User: The target is DNA-directed RNA polymerase subunit Rpo4 from Methanobacteriaceae, and the binder is a 64-residue minibinder.
Target sequence: MIGKKVIETDPITVADVKTMLGGLSESYDLTYEQNLALDHATKFSKLEVESADKLVEELQEIVKKTQAIKIADVMPLDLADLRLIFAKERGSHKKEELEQVLEVVNKYRE
Starting binder sequence: QSDVRLIYIPDDDDDDDIRLFLATFDGVWWIVRVRVDDGDDEDDLRAYAAAALRAVLDAVEAQQ
All structures and effects discussed here come from a structure prediction model's reading of the interface, and no experiment has confirmed them.
The starting design is the first parent. The first mutant has V to F at position 32, A to L at 47, A to V at 51 and R to D at 54. In the parent, strand residue V32 grazes target V6, E8 and T9. On the helix, A47 grazes target K4, A51 rests against K4, and R54 touches nothing. Could these substitutions boost the avidity of the binder for the target?

Model: No, predicted binding goes down, so the parent stays. F32 now presses on target T9 and V51 on target I2, while L47 and D54 have no steady contact. Binder D40 gains a salt bridge with target K5, but R33 loses its contact with target I7. These mixed changes don't clearly explain the loss.

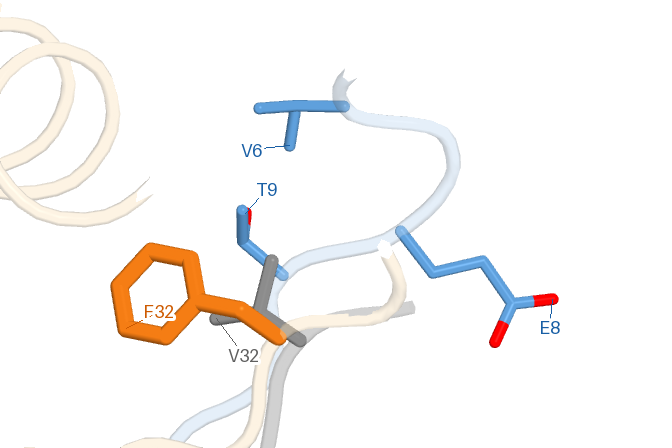
V to F at position 32, near target V6, E8 and T9, with the old side chain gray, the new one orange and the target residues blue. Throughout, dashed lines are the polar contacts of just the one model drawn; a bond that most other predictions lack is treated as absent in the text.

User: The next mutant has P to S at position 10, V to K at 32, V to A at 56 and Q to V at 64. In the parent, loop residue P10 rests on target L24 and Y28. V32 grazes V6, E8 and T9, V56 on the helix grazes T9, and Q64 at the chain's end grazes K64 and R90. What verdict would you give this set for binding the target?

Model: Unfavourable; predicted binding goes down by a large margin, and the parent is kept. K32 gains a hydrogen bond to target T9, but S10 and A56 have no steady contact, and V64 only grazes R90. Binder I9 also lets go of L24. One likely factor is that a small, polar serine can't replace proline's nonpolar contact with L24 and Y28.

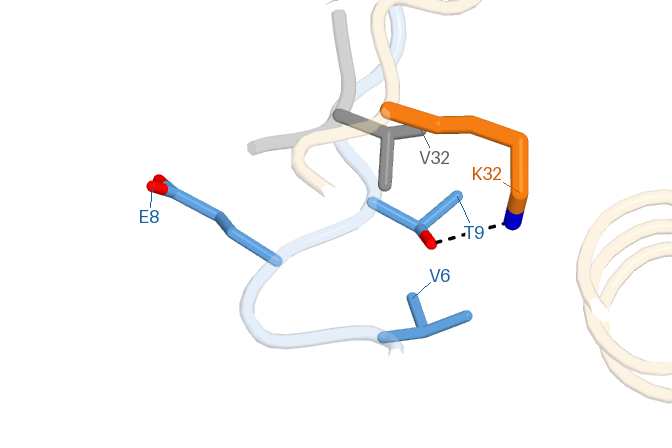
V to K at position 32, beside target V6, E8 and T9.

User: Now take I to L at position 18, L to R at 22, R to A at 33 and V to G at 56. In the parent, I18 packs against target I7, and L22 on the same strand against M20 and L21. On the next strand, R33 makes a salt bridge with E8, backbone hydrogen bonds with I7 and E8, and side-chain contact with both. V56 grazes T9. Judge the mutant: does binding to the target drop?

Model: Yes, it drops sharply in the prediction, and the parent remains. The model no longer places the binder with confidence, so the new contacts can't be read. A plausible reason is charge: R22 would bring a charge to the nonpolar M20 and L21, while A33 can't form a salt bridge with E8.

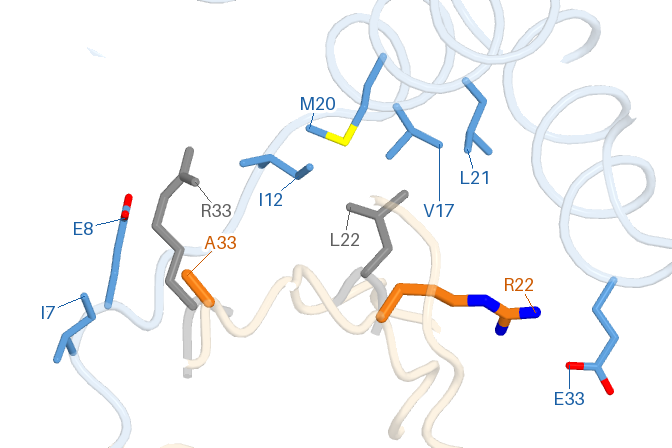
R to A at position 33 and L to R at position 22, laid onto the parent's pose, with target I7, E8, I12, V17, M20, L21 and E33.

User: Next come Y to W at position 8, D to E at 12, V to I at 32 and A to V at 47. In the parent, Y8 on the first strand makes a backbone hydrogen bond to target Q34, and D12 in the loop grazes Y28. V32 grazes V6, E8 and T9, and A47 grazes K4. Tell me whether this leaves the binder binding the target better or worse than the parent.

Model: Worse, by prediction, so the parent is unchanged. W8 keeps the backbone bond to Q34, and I32 grazes the same three residues as before. E12 now rests on target L24, but binder I9 loses its own contact there, and V47 touches nothing steadily. The contacts offer no firm explanation.

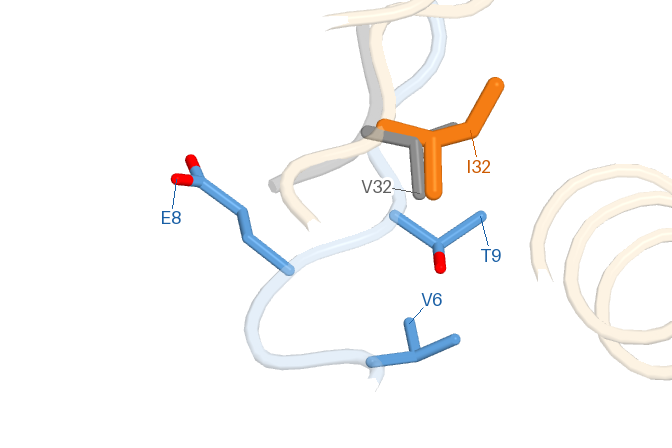
V to I at position 32, beside target V6, E8 and T9.

User: The following mutant has I to V at position 7, I to H at 31, A to Y at 47 and A to E at 51. In the parent, I7 on the first strand packs against target Q34. I31, in the middle of the third strand, shares backbone hydrogen bonds with D10 and lies against D10, I12 and M20. A47 grazes K4, and A51 rests on it. Tell me if this set compromises binding.

Model: No, predicted binding is intact, at about the parent's level. With no gain, the parent stays. V7 reaches target E33 as well as Q34, H31 keeps the backbone bonds and its hold on I12 and M20, and Y47 packs on K5. Binder D37 and D40 form salt bridges with K5, though P10 loses Y28. Gains and losses may roughly cancel.

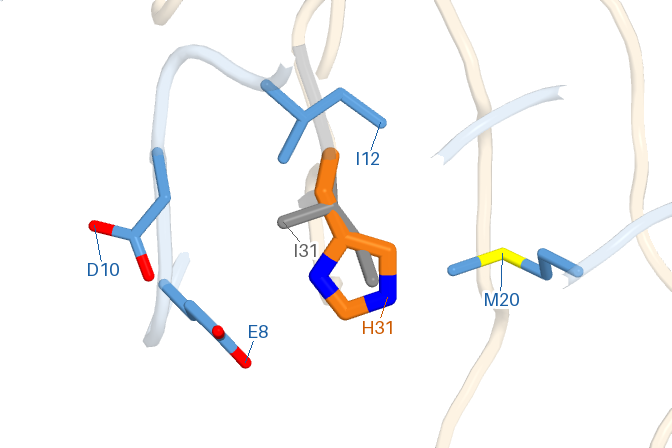
I to H at position 31, with target E8, D10, I12 and M20.

User: Consider L to V at position 6, D to P at 12, A to V at 23 and I to L at 31. In the parent, L6 on the first strand grazes target E33, D12 grazes Y28, and A23 on the second strand touches nothing. I31 has its backbone bonds with D10 and its packing on D10, I12 and M20. Could this set boost the avidity of the binder for the target?

Model: Yes, predicted binding goes up. This mutant becomes the new parent, carrying V6, P12, V23 and L31. L31 keeps the backbone bonds and still covers I12 and M20, V6 still grazes E33, and P12 and V23 have no steady contact. Binder I9 now reaches M20, while L22 leaves it. Such small shifts don't explain the gain, and no single substitution can be credited.

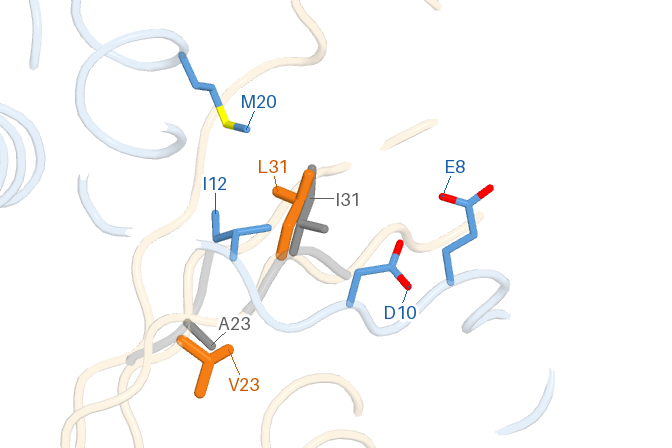
I to L at position 31 and A to V at position 23, near target E8, D10, I12 and M20.

User: On this new parent, try I to A at position 9, W to Y at 29, L to H at 31 and Q to E at 64. In the parent, loop residue I9 packs on target M20 and Q34. W29 shares backbone hydrogen bonds with I12 and covers V17 and A37. L31 pairs with D10 and packs on I12 and M20, and Q64 grazes K64. What verdict would you give this set for binding the target?

Model: Unfavourable; predicted binding goes down, and the parent is retained. Y29 keeps its backbone bonds, touches V14, V17, A37 and H40, and adds a hydrogen bond to H40. H31 holds its contacts, and E64 grazes K64 and R90. A9, however, merely grazes Q34. Alanine's small side chain, which gives up the nonpolar contact with M20, may be part of the cost.

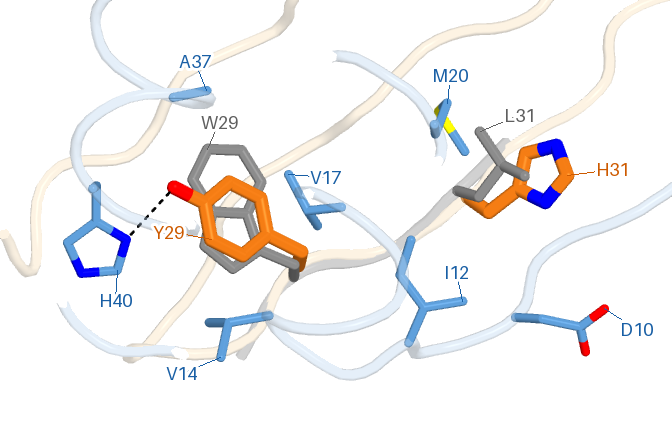
W to Y at position 29 and L to H at position 31, with target D10, I12, V14, V17, M20, A37 and H40.

User: Next are L to V at position 22, V to S at 34, R to I at 35 and A to I at 55. In the parent, L22 packs on target L21, and V34 on the third strand grazes K5 and V6. R35, near that strand's end, has backbone hydrogen bonds with K5 and packs on target I7. A55 on the helix packs on V6. Judge the mutant: does binding to the target drop?

Model: Yes, it drops by a large predicted margin, leaving the parent in place. S34 now rests on V6, I55 reaches both V6 and T9, and I35 keeps the contacts R35 had. V22 only grazes V17 and M20. The shorter valine's weaker nonpolar contact may contribute, but it hardly accounts for so large a fall.

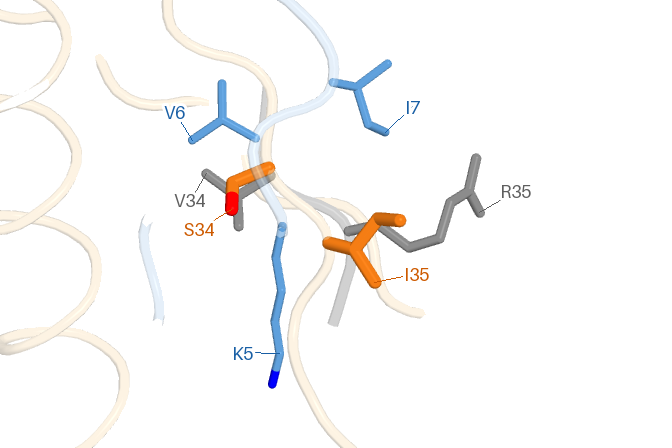
R to I at position 35 and V to S at position 34, beside target K5, V6 and I7.

User: Now four neighbours on the third strand change: W to S at position 29, W to V at 30, L to N at 31 and R to D at 33. In the parent, W29 covers target V17 and A37, and W30 lies across T9, D10, P11 and T66. L31 packs on I12 and M20, and R33 holds E8 by a salt bridge. W29, L31 and R33 also have backbone bonds to the target. Tell me whether the binder binds the target better or worse than the parent.

Model: Much worse, by prediction, so the parent stands. The model finds no pose it trusts, and the new contacts remain unknown. The set removes two large aromatic side chains and puts an acid where R33 faced the acidic E8, which likely costs both nonpolar contact and charge pairing.

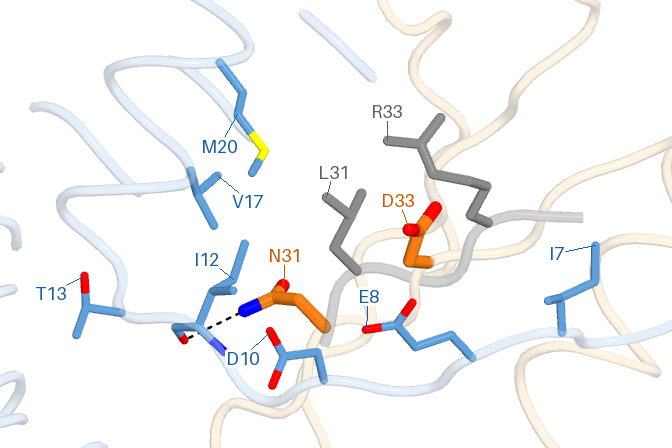
L to N at position 31 and R to D at position 33, with target I7, E8, D10, I12, T13, V17 and M20.

User: The next set is I to L at position 7, W to Y at 29, L to I at 31 and Y to R at 48. In the parent, I7 packs on target E33 and Q34. W29 has backbone bonds with I12 and covers V17 and A37, L31 pairs with D10 over I12 and M20, and Y48 on the helix has no steady contact. Tell me if this compromises binding.

Model: Yes, binding is compromised in the prediction, and the parent holds. Y29 again gains a hydrogen bond to H40 and touches V14 and V17, but loses A37. I31 keeps L31's contacts, while L7 keeps only E33. R48 packs on target K5, and placing two positive charges together is a likely drawback.

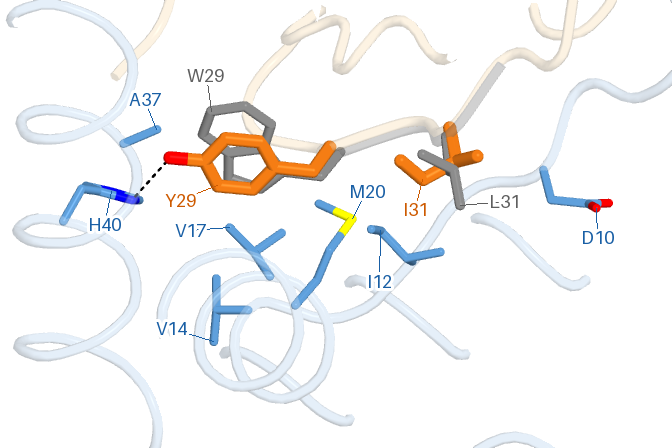
W to Y at position 29 and L to I at position 31, near target D10, I12, V14, V17, M20, A37 and H40.

User: Take D to G at position 26, W to L at 30, V to K at 32 and Q to Y at 64. In the parent, D26, in the loop before the third strand, makes a salt bridge with target K70. W30 covers T9, D10, P11 and T66, V32 grazes V6, E8 and T9, and Q64 grazes K64. Could this set boost the avidity of the binder for the target?

Model: No, predicted binding falls severely, and the parent carries on. The predicted pose is too uncertain to show what the new residues touch. Glycine can't form D26's salt bridge with K70, and leucine offers less surface than tryptophan, so both changes plausibly hurt.

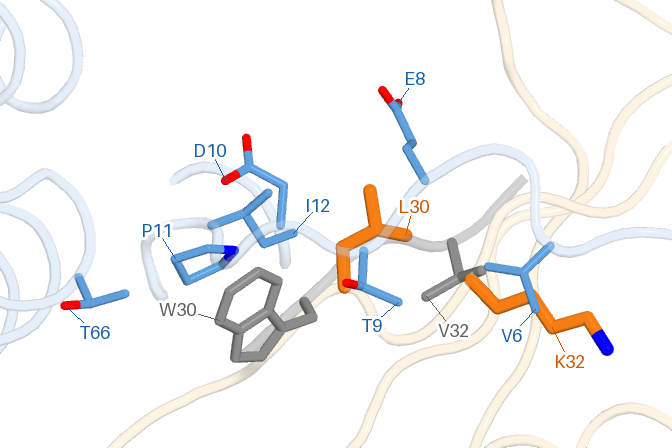
W to L at position 30 and V to K at position 32, with target V6, E8, T9, D10, P11, I12 and T66.

User: The following mutant has V to Y at position 6, P to N at 10, L to Q at 31 and R to S at 33. In the parent, V6 grazes target E33, and P10 packs on L24 and Y28. L31 pairs with D10 and covers I12 and M20, and R33 combines backbone bonds to I7 and E8 with a salt bridge to E8. What verdict would you give it for binding the target?

Model: Unfavourable; predicted binding goes down, so the parent remains. Q31 keeps its contacts, and S33 keeps the backbone bonds but not the salt bridge. Y6 and N10 have no steady contact. Binder P12 and D13 pick up Y28, the latter by a hydrogen bond. Losing the charge pair with E8 is a likely contributor.

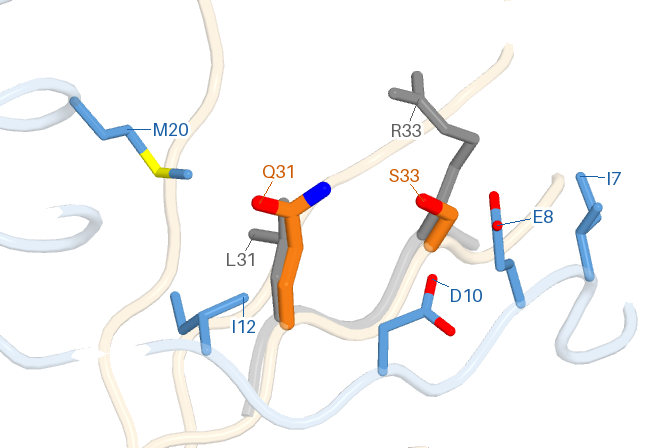
L to Q at position 31 and R to S at position 33, beside target I7, E8, D10, I12 and M20.

User: Next, W to I at position 30, R to D at 35, Y to W at 48 and A to L at 51. In the parent, W30 spans target T9, D10, P11 and T66, and R35 has backbone bonds with K5 and packs on I7. Y48 touches nothing steadily, and A51 grazes V6. Judge the mutant: does binding to the target drop?

Model: Yes, the predicted drop is large, and the parent is kept. I30 holds T9 and P11 but loses D10 and T66. D35 keeps R35's contacts without a salt bridge to K5, while W48 and L51 both pack on K4. Isoleucine's smaller surface at position 30 probably matters, despite the added helix contacts.

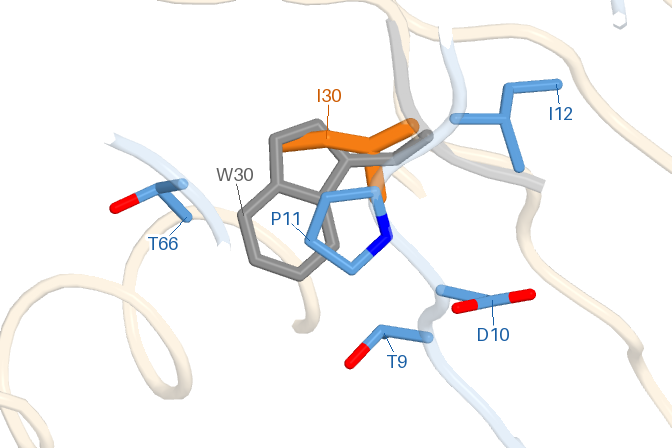
W to I at position 30, with target T9, D10, P11, I12 and T66.

User: Now I to N at position 7, D to F at 14, W to Y at 30 and Y to F at 48. In the parent, I7 packs on target E33 and Q34, D14 in the loop grazes Y28, W30 covers T9, D10, P11 and T66, and Y48 has no steady contact. Tell me whether this mutant binds the target better or worse than the parent.

Model: Worse, by prediction, and the parent does not change. Y30 is left with P11 alone, N7 with E33 alone, F14 with nothing steady, and F48 grazes G3. Tyrosine is aromatic too, but smaller than tryptophan, so lost coverage at position 30 is a reasonable suspect.

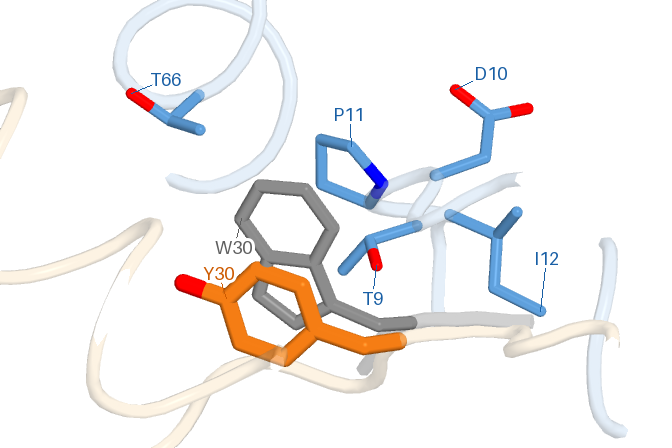
W to Y at position 30, near target T9, D10, P11, I12 and T66.

User: The next set is D to E at position 26, R to S at 35, Y to L at 48 and V to Y at 56. In the parent, D26 pairs with target K70, and R35 has its backbone bonds with K5 and packing on I7. Y48 is without steady contact, and V56 grazes T9. Tell me if this compromises binding.

Model: Yes, binding is badly compromised in the prediction, and the parent stays. L48 packs on K4 and V6, Y56 covers T9, P11 and T66, and S35 keeps R35's contacts. Yet E26 no longer reaches K70, and Q63 loses a hydrogen bond to T66. The lost salt bridge may count, since E26 has the same charge but a longer side chain.

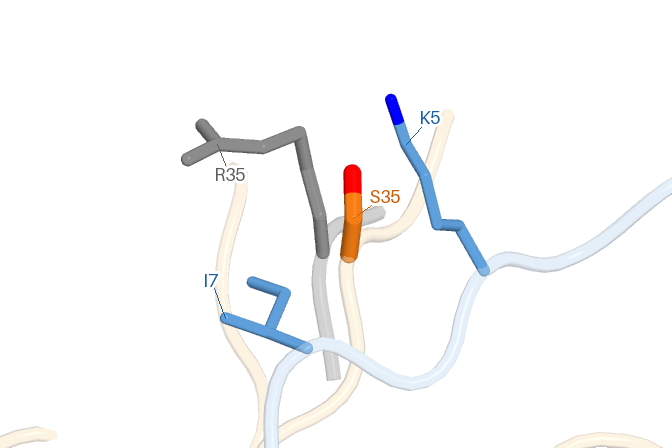
R to S at position 35, beside target K5 and I7.

User: Consider I to G at position 7, I to F at 9, V to I at 28 and L to F at 31. In the parent, I7 packs on target E33 and Q34, and I9 on M20 and Q34. V28, at the start of the third strand, packs on K70, and L31 pairs with D10 over I12 and M20. Could this set boost the avidity of the binder for the target?

Model: No, predicted binding goes down, so the parent goes forward. F31 keeps its bonds and adds E8, and I28 adds T66. F9 swaps M20 and Q34 for L24, while G7 touches nothing steadily. Glycine has no side chain to cover E33 and Q34, a likely part of the loss.

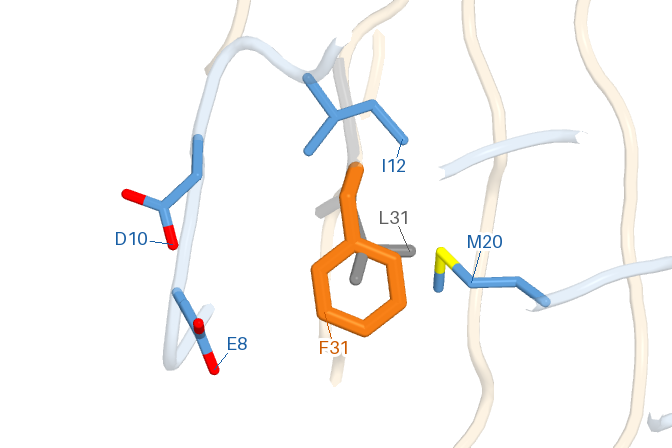
L to F at position 31, with target E8, D10, I12 and M20.

User: Next come Y to L at position 8, R to L at 35, E to P at 42 and Q to S at 63. In the parent, Y8 has a backbone bond to target Q34, and R35 has backbone bonds with K5 and packs on I7. E42, in a loop, touches nothing. Q63, near the helix end, has a backbone bond to K64 and a side-chain hydrogen bond to T66. What verdict would you give this set for binding the target?

Model: Favourable; predicted binding goes up, and this mutant becomes the parent with L8, L35, P42 and S63. L8 and S63 keep their backbone bonds, though S63 gives up T66. L35 keeps its bonds and packs on K5, and P42 has no contact. Removing a positive charge near K5 may help, but I, D and S at position 35 also did that in mutants that lost, so charge alone is not the answer.

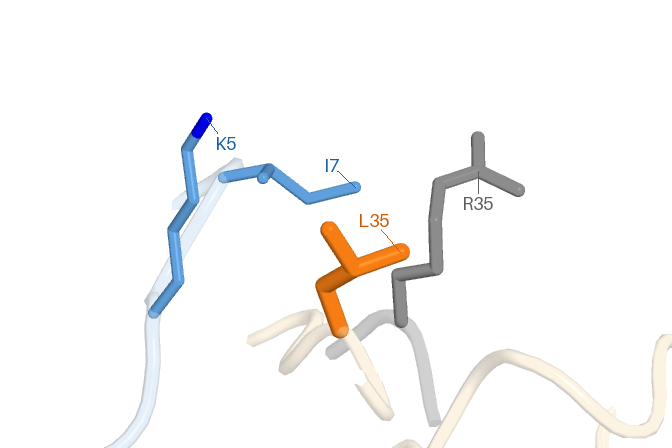
R to L at position 35, near target K5 and I7.

User: On that parent, try V to L at position 6, V to Q at 34, S to R at 63 and Q to H at 64. V6 grazes target E33, and V34 grazes K4, K5 and V6. S63 has its backbone bond to K64, and Q64 grazes K64 and R90. Judge the mutant: does binding to the target drop?

Model: Yes, it drops in the prediction, and the parent is kept. Q34 now packs on V6, R63 retains the backbone bond, H64 grazes K64, E89 and R90, and L6 loses its light touch. Binder D11 gains a backbone bond to Y28. Adding positively charged R63 beside K64 is a plausible cost.

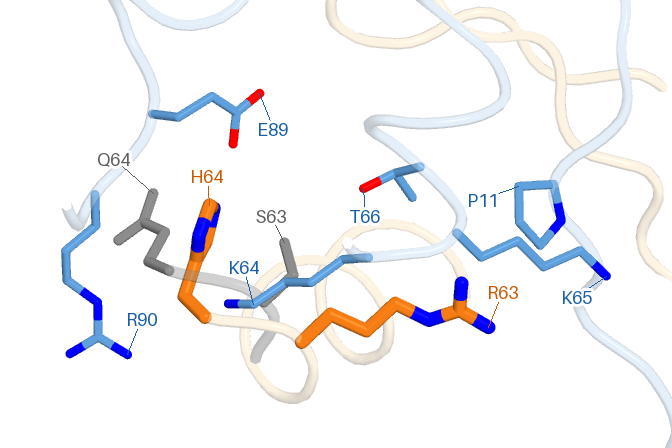
S to R at position 63 and Q to H at position 64, with target P11, K64, K65, T66, E89 and R90.

User: Which design is best overall?

Model: The parent just kept, with L8, L35, P42 and S63 added to V6, P12, V23 and L31, has the best predicted binding, above the starting design.
Final binder sequence: QSDVRVILIPDPDDDDDIRLFLVTFDGVWWLVRVLVDDGDDPDDLRAYAAAALRAVLDAVEASQ

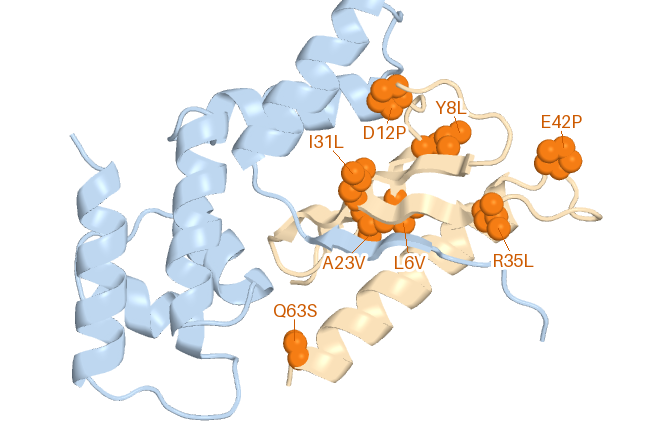
The whole final complex, with the target pale blue, the binder pale orange and the side chains that differ from the start shown as orange spheres.

User: What does this target want from a binder?

Model: The predictions favor a third strand that pairs with the target's edge from K5 to I12. Keep W30 large and aromatic over T9, D10, P11 and T66: V, L, I and Y all came in losing sets. Keep R33 for its salt bridge with E8, since A, D and S fared no better. W29 suits V17 and A37; Y there gained a bond to H40, yet both sets carrying it lost.

Position 31 is more tolerant. L is in the best design, and H was in a set that held level and another that lost. At 35, L is the choice carried forward, beside K5.

Around this strand, the predictions favor nonpolar I7, I9, P10 and L22 against E33, Q34, L24, Y28, M20 and L21, and an acid at D26 within reach of K70. Avoid charge at 22, small or polar residues at 9 and 10, and extra positive charge near K5 or K64. More helix contact did not reliably help.

Because substitutions were always made in groups of four, these are leanings, not isolated effects.